User: An arginine on one of the target's strands, offering both a positive charge and a long side chain to lean on, marks this site. The target is a DUF6504 domain-containing protein from Nocardiopsaceae, and the binder is a 66-residue minibinder.

Target: MAGRDYGVPVQVWDHYGRPTRFAWQGRIHVVQQILDHWVTVREDYSGNGKRPERVFWRVRAGVGAGLGLYELRYDSTTEDWLLARTG

Starting binder: MRISREEAYEKIRELLEENPGVTLDEEDFEALANAYYSFSRIDPDVDESFAKLLFDTFAEYFRERN

Predicted starting complex, target first:
């Protein structure tokens, strides 16, 4: 149980790949500060030229009661964002 | 482009004055200004067009819900 997270699909607006806002629970959360980011890359290649990458972003976002720490994941294969953690 | 916190606040205020149909409470105003300021510290390509992008997206989303 410990350390396991469920990702929730989330709409994210980015600026050159950096998340700037995301919509969650009916509200826009403005990213006020990016705290960290990292990339994981799968090393298997199928010969199609695309490398599956996942980029993780830890951010401080939102306002008022919604202000907090969030972890967003971008998957280059699906071109989808998940909200991986709320903190 | 690095800006001061005061410059970030001033820019958001200017955008608000240019868009009288938009209402932001203090928390939303500070969030936009803080975002502009903090992104300017980590990305040299962040400029006033970025501030306008944040403002326009936020204002459009809020207005549609009201």
């Amino acid at each position: 149980m410990a350390g396991r997270d469920y990702g929730v699909p989330v709409q994210v607006w980015d600026h050159y790949g950096r998340p700037t806002r995301f919509a969650w629970q009916g509200r826009i959360h403005v990213v006020q500060q990016i705290l960290d980011h990292w990339v994981t890359v799968r090393e298997d290649y199928s010969g199609n030229g695309k490398r599956p990458e996942r980029v993780f972003w830890r951010v401080r976002a939102g306002v008022g009661a919604g202000l907090g720490l969030y972890e967003l994941r971008y998957d280059s294969t699906t071109e989808d964002w998940l909200l991986a953690r709320t903190g | 482009m690095r800006i001061s916190r005061e410059e970030a606040y001033e820019k958001i205020r200017e955008l608000l004055e240019e868009n009288p149909g938009v209402t932001l409470d203090e928390e939303d105003f500070e969030a936009l200004a803080n975002a502009y300021y903090s992104f300017s510290r980590i990305d040299p390509d962040v400029d006033e067009s970025f501030a306008k992008l944040l403002f326009d997206t936020f204002a459009e989303y809020f207005r549609e819900r009201n």

How do they meet?

Expert: That arginine, the target's R18, pairs with binder D43 and touches binder F39. The binder's second and third helices cover a site made mostly of strands. All structures and binding effects here are computed, not measured in a laboratory. Each step changes the parent sequence, the best design so far.

User: What do L54P and Y61F do to binding?

Expert: Predicted binding becomes much weaker, with no reliable docking. In the third helix, L54 grazes target T20 and R21, while Y61 rests on target R27 and I28. Proline may disrupt the helix, but neither change is tested alone.

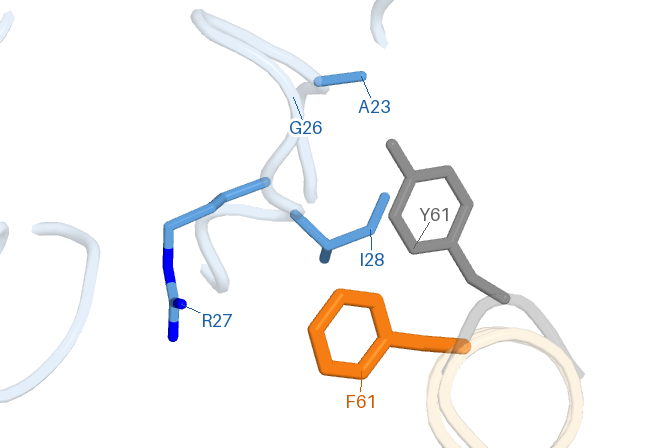
Y61F overlaid on the parent near target R27 and I28, with the old side chain gray, the new orange and target residues blue. In every panel, a dashed line is a polar contact in that particular model; the text follows the consensus of the predictions, so the two can differ.

User: Are A35Y and F50Q an upgrade?

Expert: No, a large predicted downgrade, with no convincing complex. Second-helix A35 lies by target V30 to Q32, where tyrosine may not fit. Glutamine replaces the third-helix ring covering target H15 and T20.

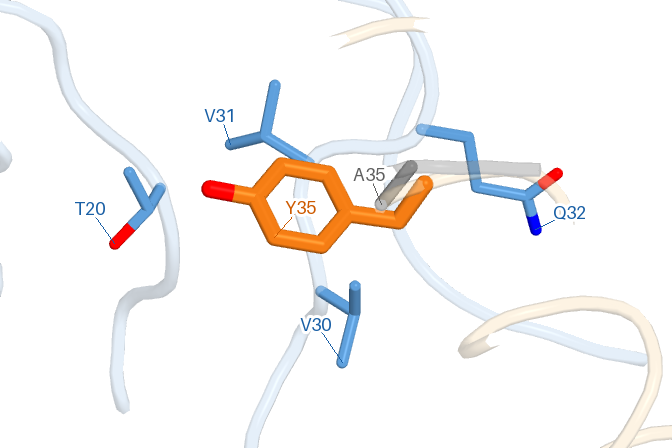
A35Y overlaid on the parent near target V30, V31 and Q32.

User: Is the T57I variant predicted to bind more strongly?

Expert: Yes, and it becomes the parent sequence. This third-helix threonine touches target W13 and hydrogen-bonds to R21. Isoleucine instead packs against T20, R21 and V30, suggesting that nonpolar contact suits this spot. The binder also shifts, moving its S38 hydrogen bond from the backbone of target Q32 to that of I34.

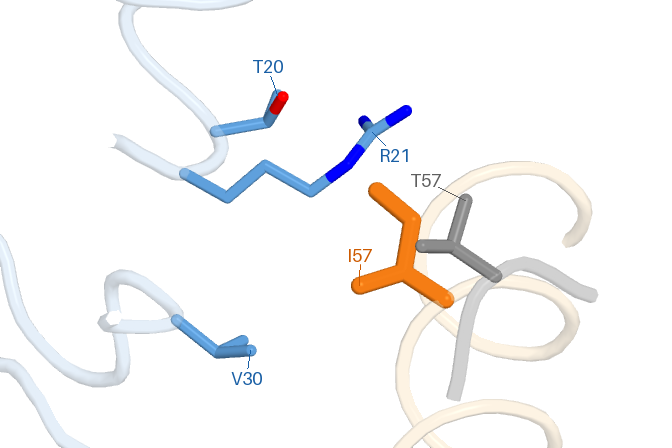
T57I in the new pose, with target T20, R21 and V30.

User: What follows from E27V and F50M?

Expert: Modelled binding weakens sharply, and no dependable pose emerges. Second-helix E27 only brushes target A65, whereas F50 covers target H15, R18 and T20. Flexible methionine may be a poor substitute for that flat ring.

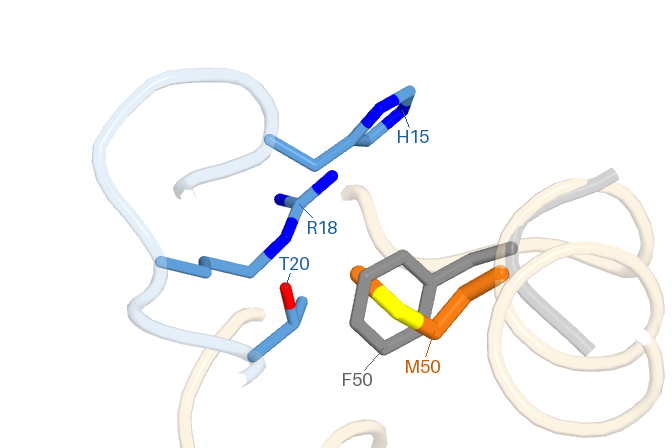
F50M overlaid on the parent near target H15, R18 and T20.

User: Do D28Y, F39Q and L53V improve on the parent sequence?

Expert: No, they are a steep predicted downgrade, without a credible pose. D28 has no lasting contact, L53 touches target H15, and second-helix F39 sits against target R18, V31 and I34. Putting polar glutamine into that largely nonpolar patch is one plausible cause.

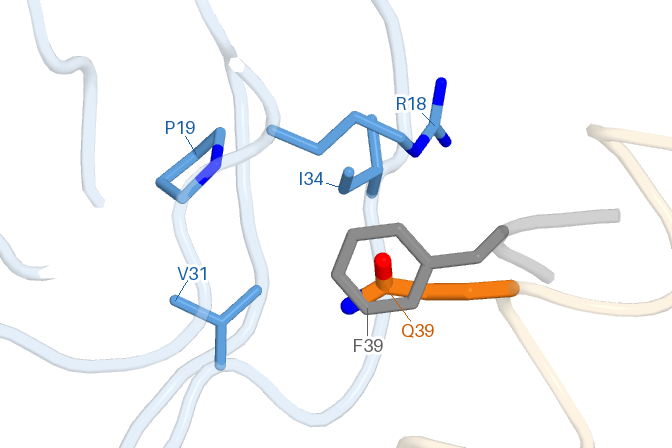
F39Q with target R18, V31 and I34.

User: Is stronger binding expected with E27Y, V46E and F62D?

Expert: No, it appears far weaker, and the docking is uncertain. E27 is peripheral, but loop residue V46 leans on target R18, and third-helix F62 on target V30, Q32 and V63. Both nonpolar side chains become charged, which probably makes them costly to bury.

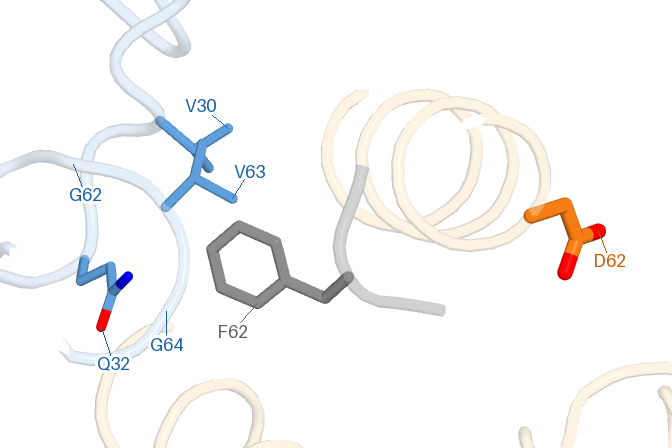
F62D overlaid on the parent near target V30, Q32 and V63.

User: How do F39Y and I42V affect binding?

Expert: Predicted binding becomes stronger, and both carry forward. Tyrosine keeps the ring's contacts with target R18, V31 and I34 and adds a hydrogen bond to the P19 backbone. Further along the second helix, valine still touches target I34 and H37. The new bond is a likely contributor, though the changes come together.

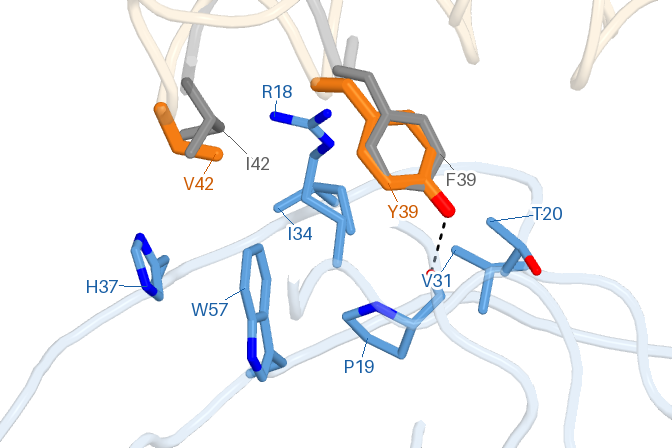
F39Y and I42V with target R18, P19, V31, I34 and H37.

User: Are D28Y, F58Y and Y61E a move up?

Expert: Yes, a predicted upgrade, and all join the parent sequence. Second-helix Y28 reaches target V63, where aspartate has no steady partner. Third-helix Y58 stays on target V30 and gains a hydrogen bond to the V31 backbone. E61 keeps the contacts with target I28 and V30 and turns packing against R21 into a salt bridge. Binder A35 also gains a backbone-to-backbone hydrogen bond with target Q32. No single change can claim the gain.

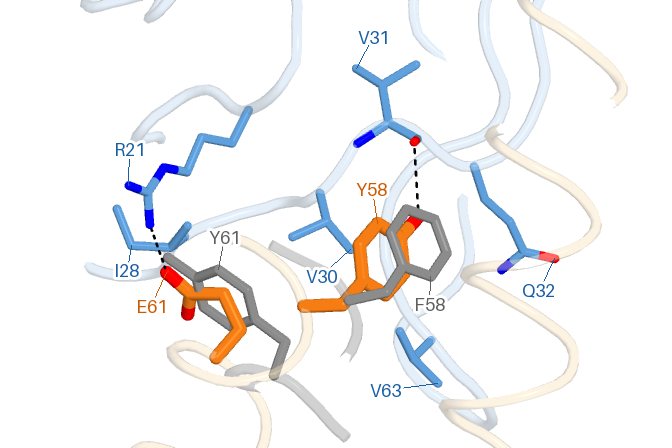
Y61E and F58Y with target R21, I28, V30 and V31.

User: Should V42M, Y58K and E61I bind more tightly?

Expert: No, predicted binding is much weaker. M42 still touches target I34, but K58 and I61 lose steady contact, giving up the hydrogen bond to target V31 and the salt bridge to R21. The binder shifts, and its A35 leaves target Q32.

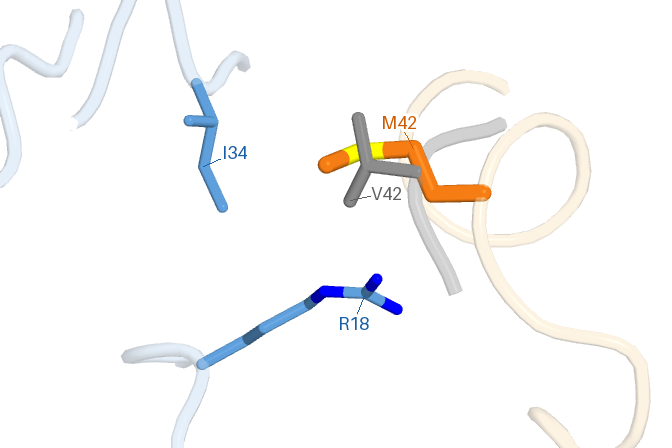
V42M in the new pose, with target R18 and I34.

User: What is the consequence of L53Y and E61S?

Expert: Computed binding falls steeply. Third-helix Y53 keeps target H15 and adds T20, but serine, short and uncharged, only skims target R21, I28 and V30. The missing salt bridge may outweigh the added contact.

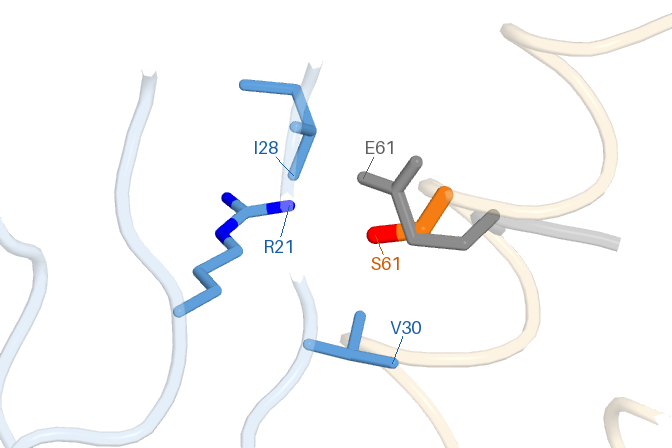
E61S with target R21, I28 and V30.

User: Is E61P an upgrade?

Expert: No, a large predicted downgrade, with no trustworthy pose. Proline cannot pair with target R21 as glutamate does, and it lacks the backbone NH that a helix needs. Either could matter.

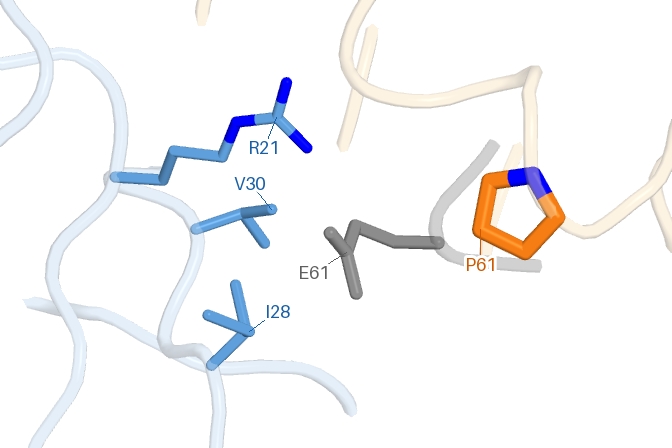
E61P overlaid on the parent near target R21, I28 and V30.

User: Is the variant with Y28H, Y58H and E61N predicted to bind more strongly?

Expert: No, it appears to bind far more weakly. H28 lets go of target V63. H58 and N61 still touch target V30, but lose the bonds to V31 and R21. These shorter polar side chains seem unable to reproduce the parent's interactions.

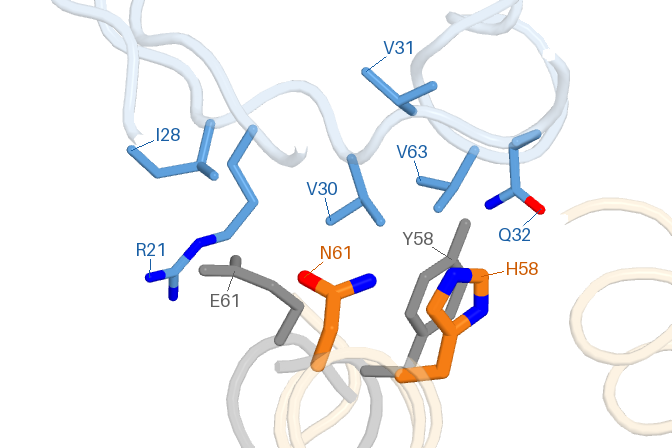
Y58H and E61N with target R21, V30 and V31.

User: What do Y39L and V46I do to binding?

Expert: Predicted binding becomes much weaker, with no settled pose. Leucine lacks both the ring that lies on target R18, V31 and I34 and the hydroxyl that bonds to P19. Isoleucine also adds bulk beside R18, so the cause may be shared.

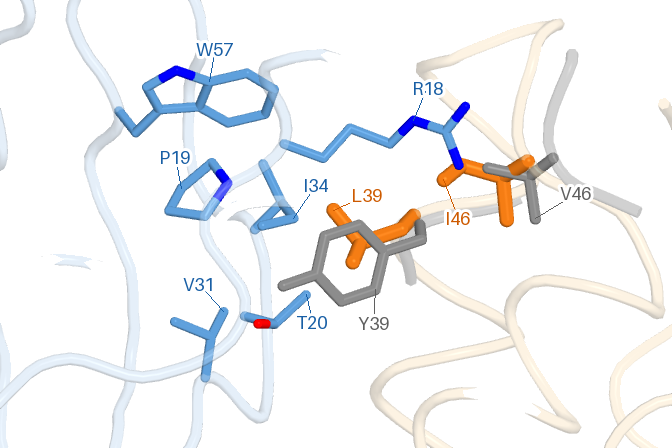
Y39L and V46I overlaid on the parent near target R18, P19 and I34.

User: Do Y28M and E60I better the parent sequence?

Expert: No, they are a predicted downgrade. Methionine loses tyrosine's contact with target V63, and isoleucine removes the salt bridge between third-helix E60 and target R21. Binder F62 picks up target V30 and V63, apparently without compensating.

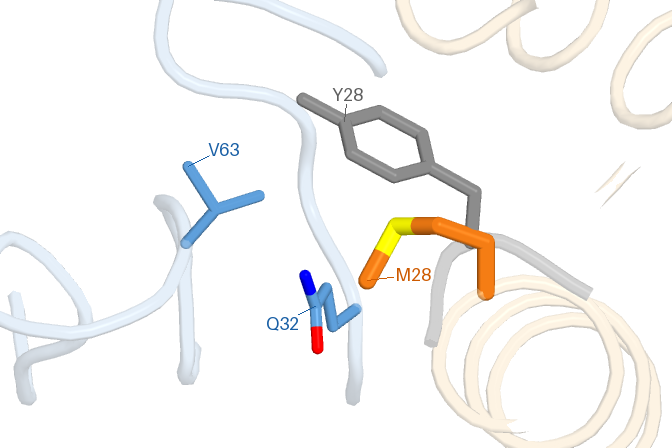
Y28M with target Q32 and V63.

User: Is V46P expected to bind more strongly?

Expert: No, it appears much weaker. The loop loses this contact with target R18, while binder F50 slips off R18 and Y39 off V31. Proline may reshape the loop and unsettle the rings on either side.

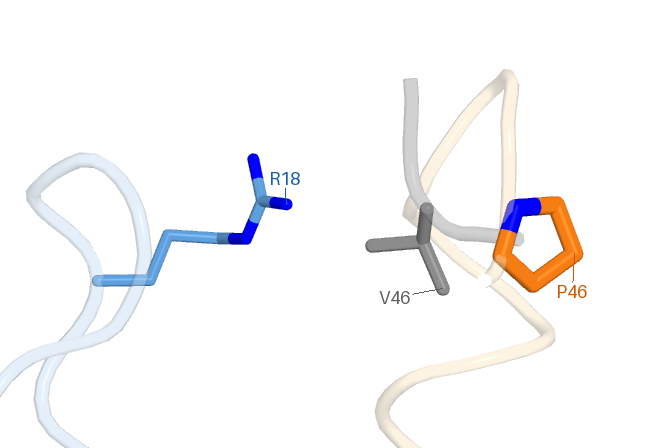
V46P with target R18.

User: How does binding respond to S38N, I57Y and Y58I?

Expert: It weakens greatly in the prediction. Second-helix N38 bonds to the backbone of target Q32 instead of I34. Y57 keeps target R21 but loses T20, and I58 touches R21 and V30 but has no hydroxyl for V31. Swapping the ring and the branched side chain seems to spoil the fit.

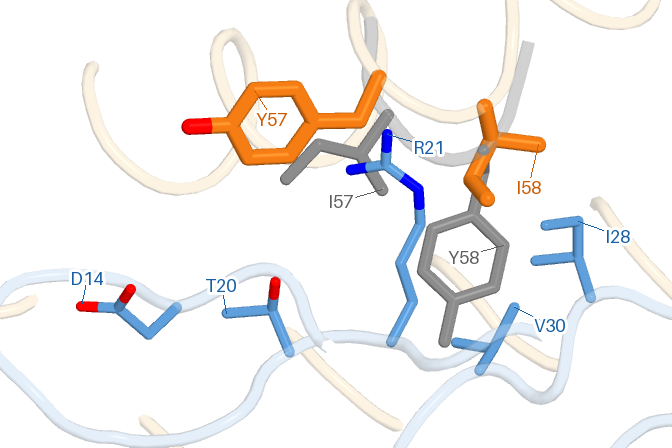
I57Y and Y58I in the new pose, with target T20, R21 and V30.

User: Is L53I an upgrade?

Expert: No, a predicted sideways move, so leucine stays. Both side chains rest on target H15, and their similar size and nonpolar character probably make them interchangeable here.

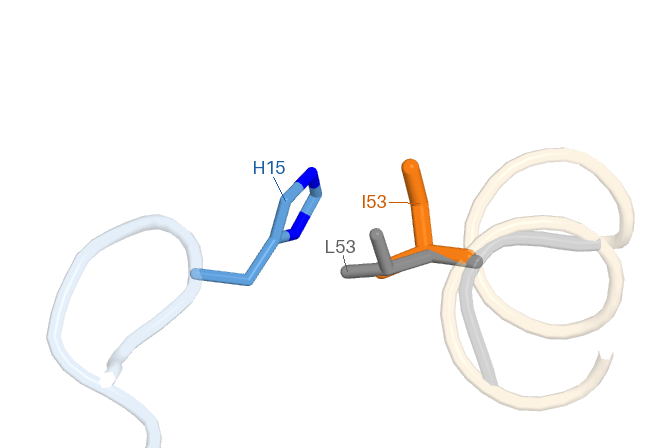
L53I with target H15.

User: Are Y28W, A31Y and A35N predicted to strengthen binding?

Expert: No, it appears far weaker, with no reliable docking. Y28 and A31 touch target V63, and both alanines sit against target Q32. Enlarging all of them may crowd the second helix off the strand.

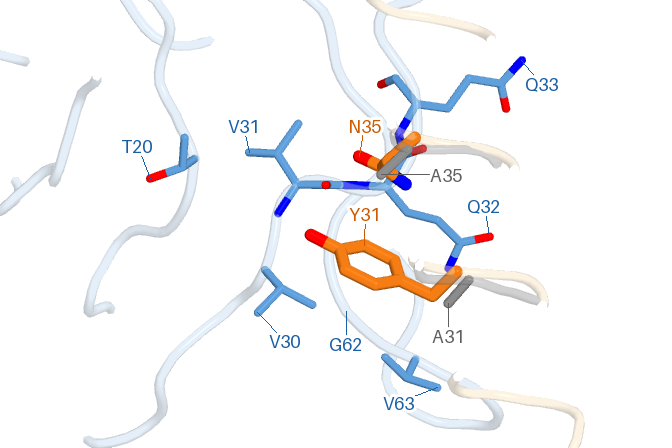
A31Y and A35N overlaid on the parent near target Q32 and V63.

User: Which design comes out best?

Expert: The one carrying D28Y, F39Y, I42V, T57I, F58Y and Y61E. Its modelled interface is confident, and its predicted binding is far stronger than the starting binder's.

Final binder: MRISREEAYEKIRELLEENPGVTLDEEYFEALANAYYSYSRVDPDVDESFAKLLFDIYAEEFRERN

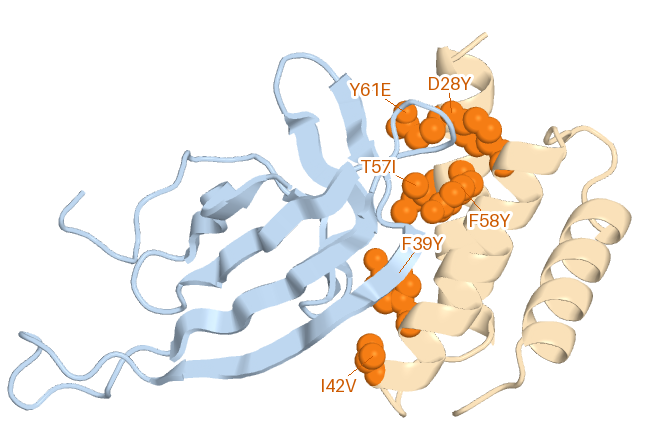
The final complex, target pale blue and binder pale orange, with side chains that differ from the start as orange spheres.

User: What does this target want from a binder?

Expert: The predictions favor tyrosines at binder positions 39 and 58, whose rings cover nonpolar patches while their hydroxyls reach the backbone of target P19 and V31. They favor acids facing the target's arginines: D43 for R18, and E60 and E61 for R21.

Nonpolar packing completes the binder's interface, with I57 on target T20 and R21, F50 on H15, R18 and T20, V46 on R18, V42 on I34, Y28 on V63, and leucine or isoleucine at 53 on H15. Small residues at 31, 35 and 38 appear to let the second helix hug target Q32 to I34.

The predictions disfavor proline at 46 or 61. Less certainly, since those changes come in groups, they disfavor losing the rings at 39, 50 and 58, removing the acids beside target R21, and adding bulk against target Q32.